Mutational analysis of a nanobody against a bacterial DUF4160 domain-containing protein

The target was a bacterial DUF4160 domain-containing protein, or possibly one domain of it: MHEISLFYGIRITMNWNEHNQLHFHVSYADYKATVLIQESRIDKGYIPNRQLKLVLAWCEIHRDELMQNWELSRQDKPLNCINPLI

The starting binder was this nanobody, numbered sequentially like the target: EVQVVESGGGLVQPGGSLRLSCAASGFSSDIDIELIAWYRQAPGNQHERVAIISNGGRTNYPDSVKGRFTISRDNAKNTGYLQMNSLKSEDTAVYYCARKVLYPNSPPIKTYWGQGTQVTVSS

This is the structural model for those sequences.
Amino acid sequence: MHEISLFYGIRITMNWNEHNQLHFHVSYADYKATVLIQESRIDKGYIPNRQLKLVLAWCEIHRDELMQNWELSRQDKPLNCINPLI
Amino acid sequence: EVQVVESGGGLVQPGGSLRLSCAASGFSSDIDIELIAWYRQAPGNQHERVAIISNGGRTNYPDSVKGRFTISRDNAKNTGYLQMNSLKSEDTAVYYCARKVLYPNSPPIKTYWGQGTQVTVSS
Repeated sequence: MHEISLFYGIRITMNWNEHNQLHFHVSYADYKATVLIQESRIDKGYIPNRQLKLVLAWCEIHRDELMQNWELSRQDKPLNCINPLI
Repeated sequence: EVQVVESGGGLVQPGGSLRLSCAASGFSSDIDIELIAWYRQAPGNQHERVAIISNGGRTNYPDSVKGRFTISRDNAKNTGYLQMNSLKSEDTAVYYCARKVLYPNSPPIKTYWGQGTQVTVSS
């Protein structure tokens, strides 16, 4: 997993060589979840509602950059950092 | 109830400028986060998002308009704006405002669309 953004204690990561649906990983404190990039919704796991809304807003703003990172990950190339939600 | 109304479209020469407005009303007081986005669609093309802005002013643009288009918002007027400079013939399209709302009690994102405003760039 590679960290691509960090804001408000929320860590966003993406794996290289992902085989599944277009997604990224989220961690906050002891909570973990996966989020679908194109659907802007949680796939697996749980994070508190307030942090989830921040993640979904961030995902919506940066969808194109997330899609680019997904393509880079399939090519085993370095991922880009994405600006945090401020 | 919720209304989204675009304005400011029209005919302009290449190299010209236009400023689009997106006024909204009818939102309940329980909205937590709102994003304003502008999309465009030319005949025969798919929808393209050209700008998005968060409550706090964080913006994003595709390369096709970066440096030429600027999104802004006036939260007191519940209105978003798209300043379009250095317009080109390929910018000709119907422009749609989207208000993307995150409610406290789920669902994830609710999008409210305007009716669209025509922008034509022609000599």

All structures and outcomes below were computed predictions, without experimental confirmation.

(1) Grafting I52M onto the starting design greatly loosened its predicted grip. In the binder's CDR2, I52 had rested against target E60 and I61, whereas the variant could not be placed reliably. Flexible methionine may have fitted this helical surface less well than branched isoleucine.

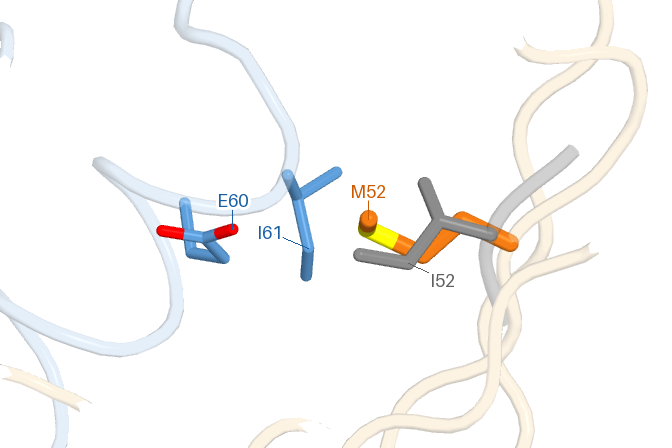
Binder mutation I52M beside target E60 and I61, with the old side chain gray, the new one orange and target residues blue. In every panel, a dashed line is a polar contact in that particular model; the text goes by what most predictions agree on, which may be fewer bonds.

(2) Together, I52T, R58K and K100N were predicted to make a far looser binder than the starting design. No dependable pose emerged. The mutations shrank the binder's hydrophobic I52, altered its marginal R58 contact and removed the CDR3 charge that had paired with target E60, but their effects could not be separated.

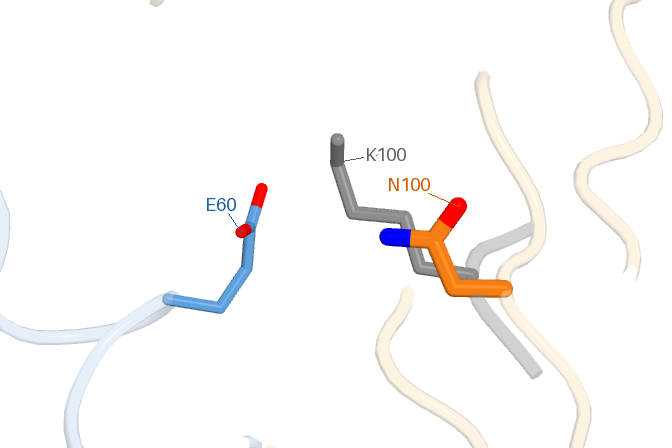
Binder mutation K100N near target E60, overlaid on the earlier pose.

(3) The L35I variant lost predicted affinity against the starting design. In CDR1, binder L35 had lain against target A57, E60 and I61; the variant's placement was uncertain. Since both side chains are hydrophobic and equal in size, shape probably mattered.

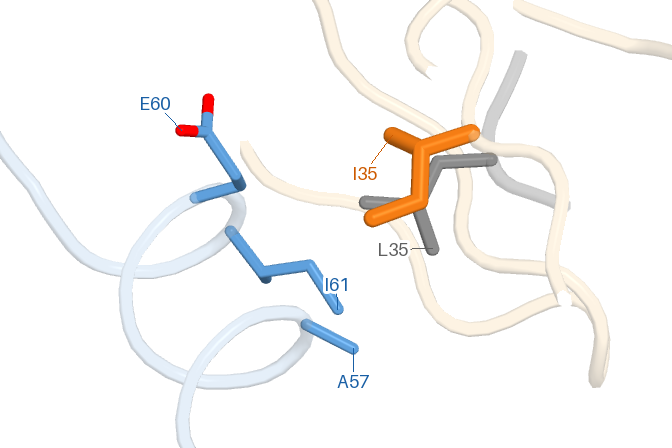
Binder mutation L35I with target A57, E60 and I61.

(4) Introducing S54R into the starting design sharply weakened its modelled grip. Binder S54, in CDR2, had only grazed target I61. The variant had no reliable pose, but the much larger arginine may have crowded this spot.

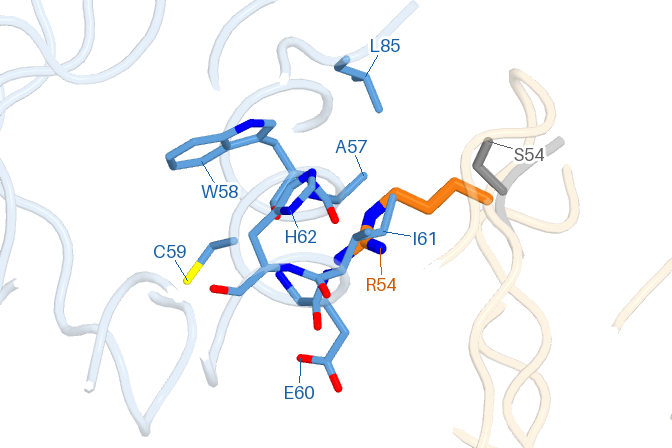
Binder mutation S54R near target A57 through H62 and L85, overlaid on the earlier pose.

(5) Combining L35R, S54M and K100S was predicted to give a much looser binder than the starting design. The complex could not be modelled with confidence. Plausible causes included a charge beside hydrophobic target A57 and I61, extra bulk at binder position 54 and loss of the salt bridge to target E60.

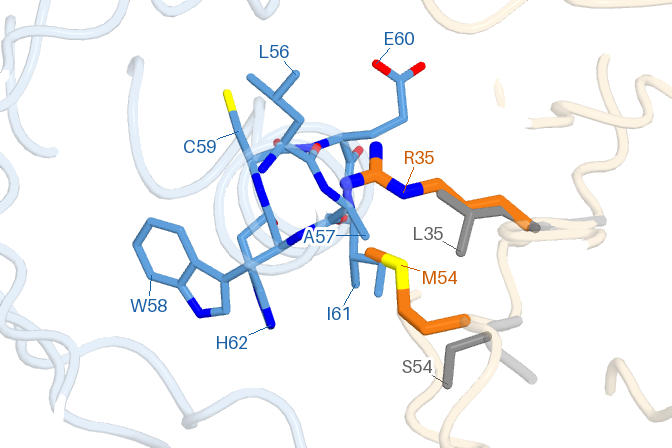
Binder mutations L35R and S54M near target L56 through H62, overlaid on the earlier pose.

(6) The variant carrying D32S, I33V and L102P lost much of the starting design's predicted affinity. All three original residues had touched target K53, with binder D32 forming a salt bridge. No trustworthy pose remained; the lost charge, a smaller hydrophobic side chain or proline's constraint on CDR3 could each have contributed.

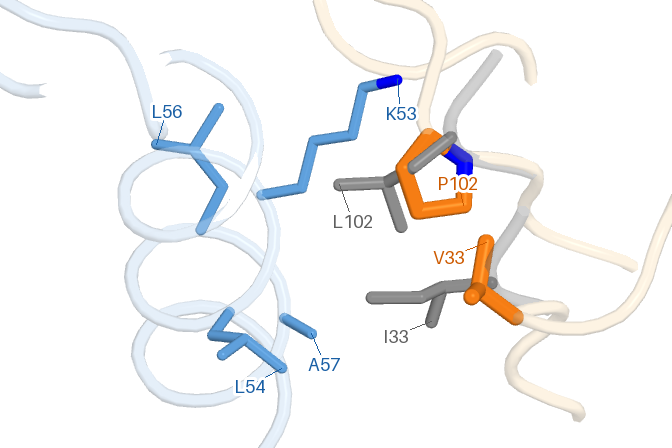
Binder mutations I33V and L102P near target K53, L54, L56 and A57, overlaid on the earlier pose.

(7) Grafting P104Y onto the starting design left its predicted grip about the same. This CDR3 position kept its backbone hydrogen bond to target K53 and lost that to N49, while binder R58 gained contact with target I86. These shifts may have cancelled out, and the mutation was not retained.

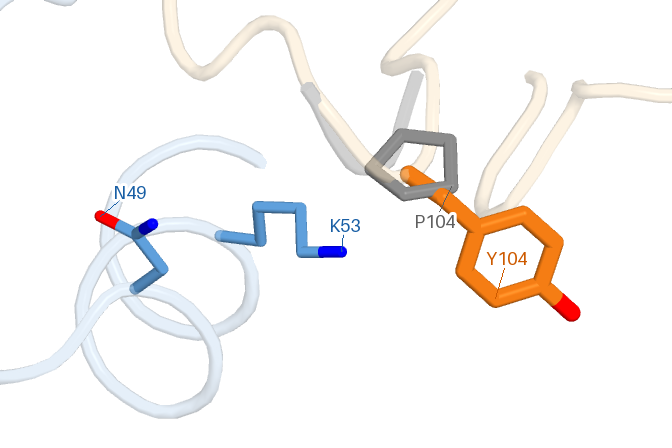
Binder mutation P104Y with target N49 and K53.

(8) L102F was predicted to make a tighter binder than the starting design. In CDR3, leucine had contacted target K53, whereas phenylalanine lay against target L56 and A57, a hydrophobic patch that plausibly suited its ring. Binder R58 also reached target I86, although binder D32, I33 and K100 lost some packing. This variant became the current lead.

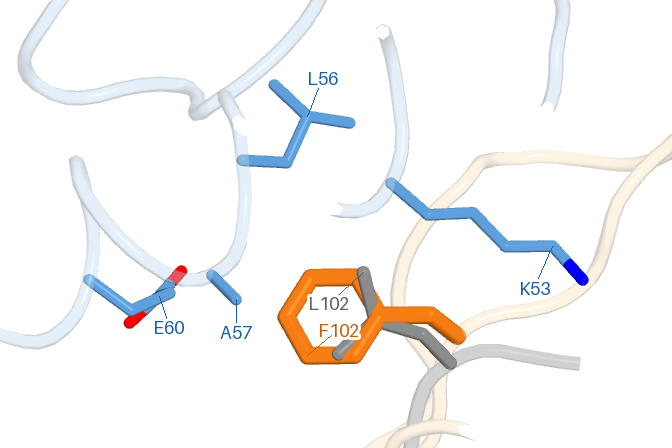
Binder mutation L102F with target K53, L56, A57 and E60.

(9) The variant adding S54V, R58W and Y103M fell far below the current lead in predicted affinity. Binder R58 had touched target I61, N83 and I86 and hydrogen-bonded to the P84 backbone, while binder S54 and Y103 made only glancing contacts. Rigid tryptophan may have fitted poorly, but without a credible pose or separate tests the cause remained open.

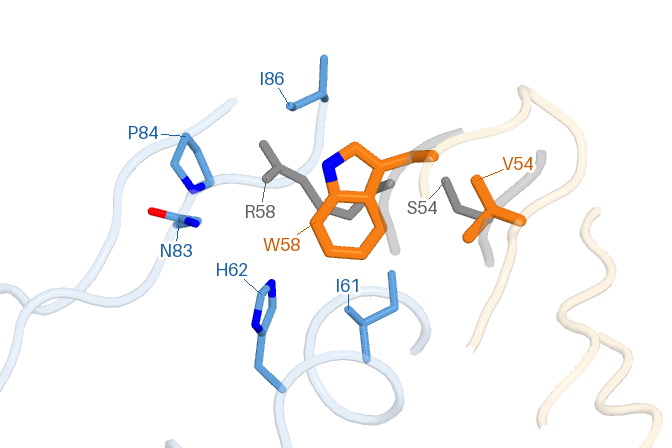
Binder mutations R58W and S54V with target I61, H62, N83, P84 and I86.

(10) Grafting R58S, S106D and T111R onto the current lead greatly improved its predicted grip. Binder S58 gave up arginine's contacts and, along with S54, hydrogen-bonded to the backbone of target I86, perhaps because a smaller residue let CDR2 approach. In CDR3, R111 formed a salt bridge with target E60 where threonine had made no steady contact, despite the like charge of nearby target R63. Binder position 106 remained without a stable partner, and P104 lost its hydrogen bond to target N49. No mutation could be credited alone, and all three entered the current lead.

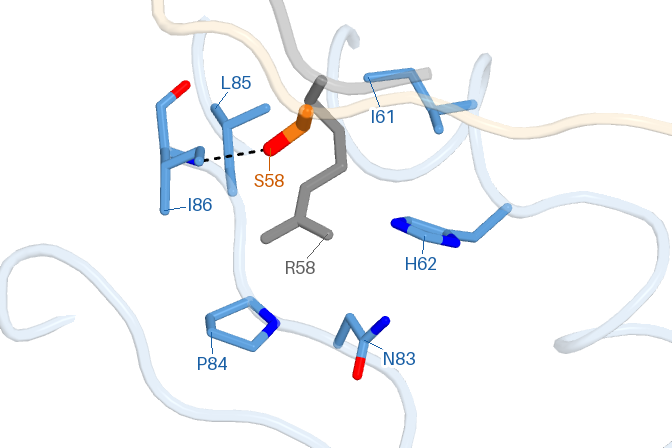
Binder mutation R58S with target I61, H62 and N83 through I86.

(11) The P104D variant roughly kept the current lead's predicted affinity. Proline had leaned on target N49, whereas aspartate only brushed target K53. Binder D32 and Y103 gained contacts with that lysine, and binder P107 met target L52 as binder P108 left target L56. The exchange appeared neutral and was not carried forward.

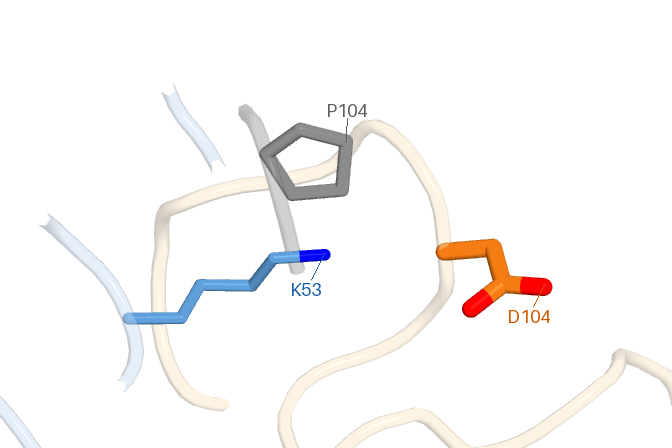
Binder mutation P104D near target K53, with the earlier binder overlaid on the new pose.

(12) S58T, F102N and I109L together were predicted to make a far looser binder than the current lead. No reliable pose was found. Polar asparagine probably replaced the ring poorly against target K53, L56 and A57, though threonine could also have disturbed the hydrogen bond to target I86. Binder I109 had scarcely touched the target.

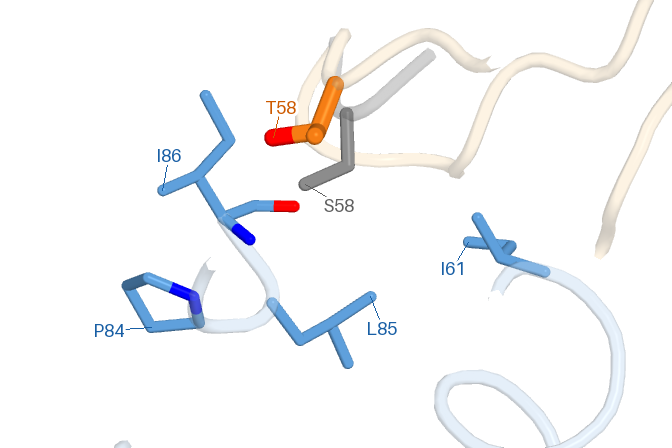
Binder mutation S58T near target I61, P84, L85 and I86, overlaid on the earlier pose.

(13) The variant with I33D, I52S and K100Y lost much of the current lead's predicted affinity. Its placement was unresolved. Polar residues replaced the isoleucines that had covered target K53, L54 and I61, and tyrosine could not reproduce the salt bridge to target E60; any of these might have been costly.

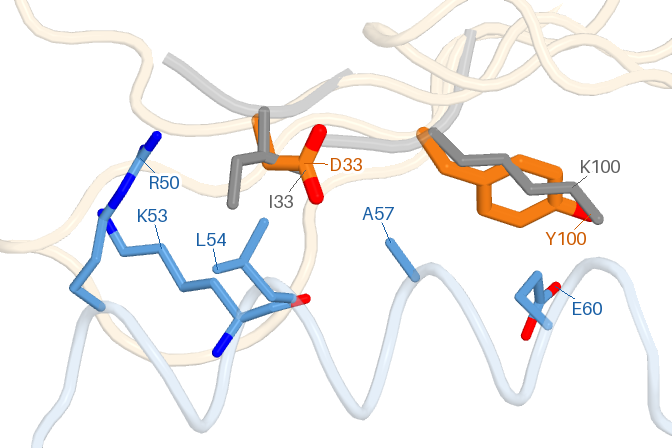
Binder mutations I33D and K100Y near target R50, K53, L54, A57 and E60, overlaid on the earlier pose.

(14) Adding N60D, I109P and R111N to the current lead greatly loosened its computed grip. Binder N60, in CDR2, had hydrogen-bonded to target E65 and the I61 backbone. With no convincing pose, repulsion from target E65, a constrained CDR3 and loss of binder R111's salt bridge all remained possible explanations.

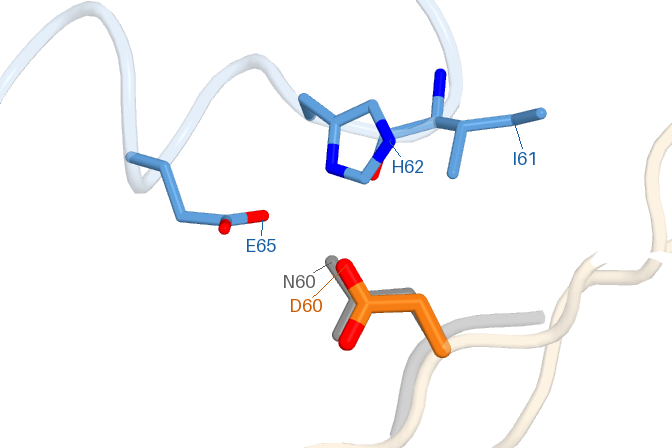
Binder mutation N60D near target I61, H62 and E65, overlaid on the earlier pose.

(15) D32N, F102L and Y103I were jointly predicted to make a much looser binder than the current lead. The variant could not be positioned confidently. It neutralized binder D32, which had paired with target R50 and K53, and reversed the favorable L102F mutation. Both changes plausibly hurt, and a role for Y103I was not excluded.

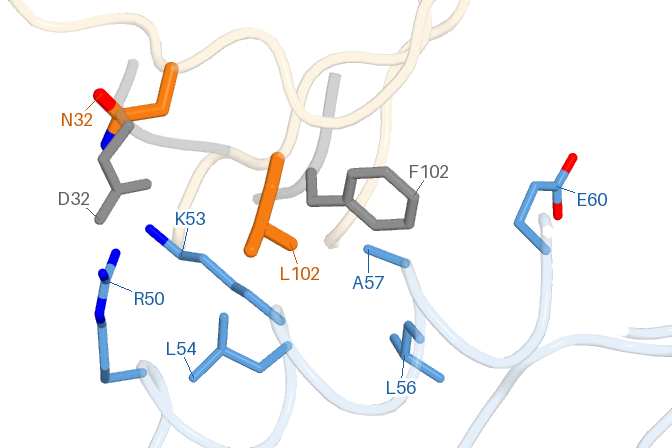
Binder mutations F102L and D32N near target R50, K53, L56 and A57, overlaid on the earlier pose.

(16) The K110Y variant lost predicted affinity relative to the current lead. Neither side chain at this CDR3 position steadily touched the target. Binder P104 regained its hydrogen bond to target N49 while binder P108 left target L56, but the contacts did not clearly explain the decline.

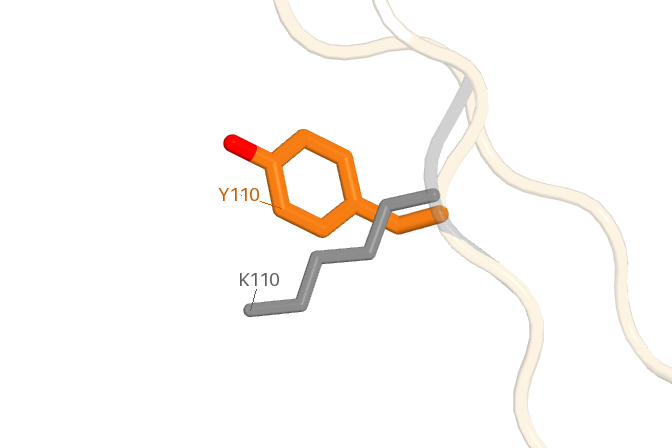
Binder mutation K110Y, with no target residue close enough to draw.

(17) Grafting D32W onto the current lead sharply weakened its predicted grip. Tryptophan lay against target R50 and K53 without aspartate's salt bridges, and binder P108 lost contact with target L56. This suggested that bulk in CDR1 could not substitute for negative charge at this basic patch.

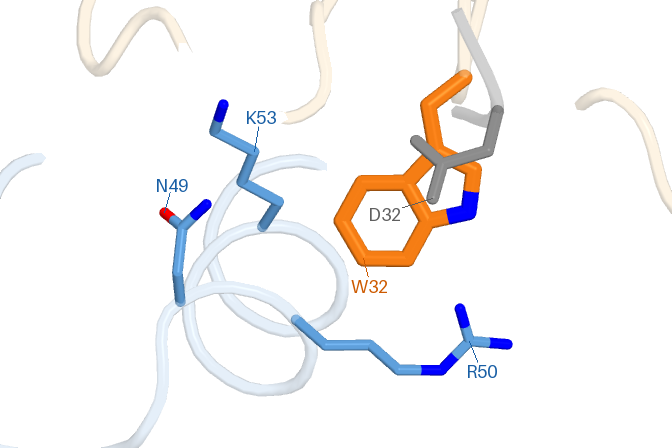
Binder mutation D32W with target N49, R50 and K53.

The best design was variant 10, carrying R58S, L102F, S106D and T111R: EVQVVESGGGLVQPGGSLRLSCAASGFSSDIDIELIAWYRQAPGNQHERVAIISNGGSTNYPDSVKGRFTISRDNAKNTGYLQMNSLKSEDTAVYYCARKVFYPNDPPIKRYWGQGTQVTVSS

It was predicted to bind far better than the starting design, with moderate confidence in the modelled interface.

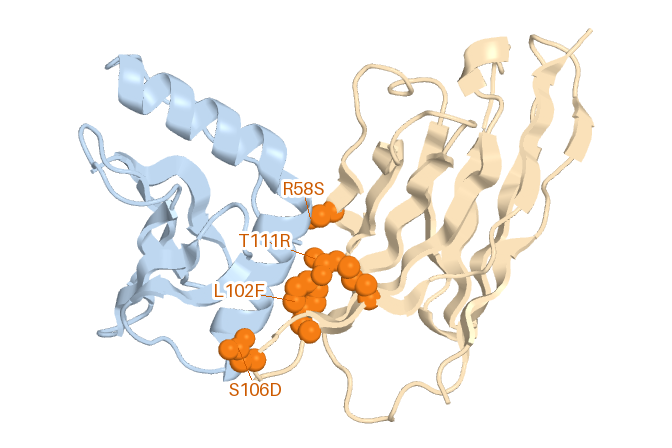
The final complex, with the target pale blue, the binder pale orange and side chains differing from the start as orange spheres.

Overall, the predictions favored hydrophobic contact with the target's helical surface, flanked by complementary charges. Binder I33, L35, I52 and F102 covered target K53, L54, L56, A57 and I61, and single mutations supported leucine at 35, isoleucine at 52 and phenylalanine at 102. Acidic binder D32 matched target R50 and K53, while basic binder K100 and R111 matched target E60, although those two positions were only changed alongside others.

Polar side chains completed the favored interface: the binder's small S54 and S58 hydrogen-bonded to the backbone of target I86, its framework R49 to the backbone of target E60 and I61, and its N60 to target I61 and E65. Binder position 104 tolerated tyrosine and aspartate without benefit. The predictions disfavored tryptophan at binder position 32, arginine at 54, tyrosine at 110, even the conservative swaps tried at 35 and 52, and combinations that removed salt bridges or made the hydrophobic contacts polar.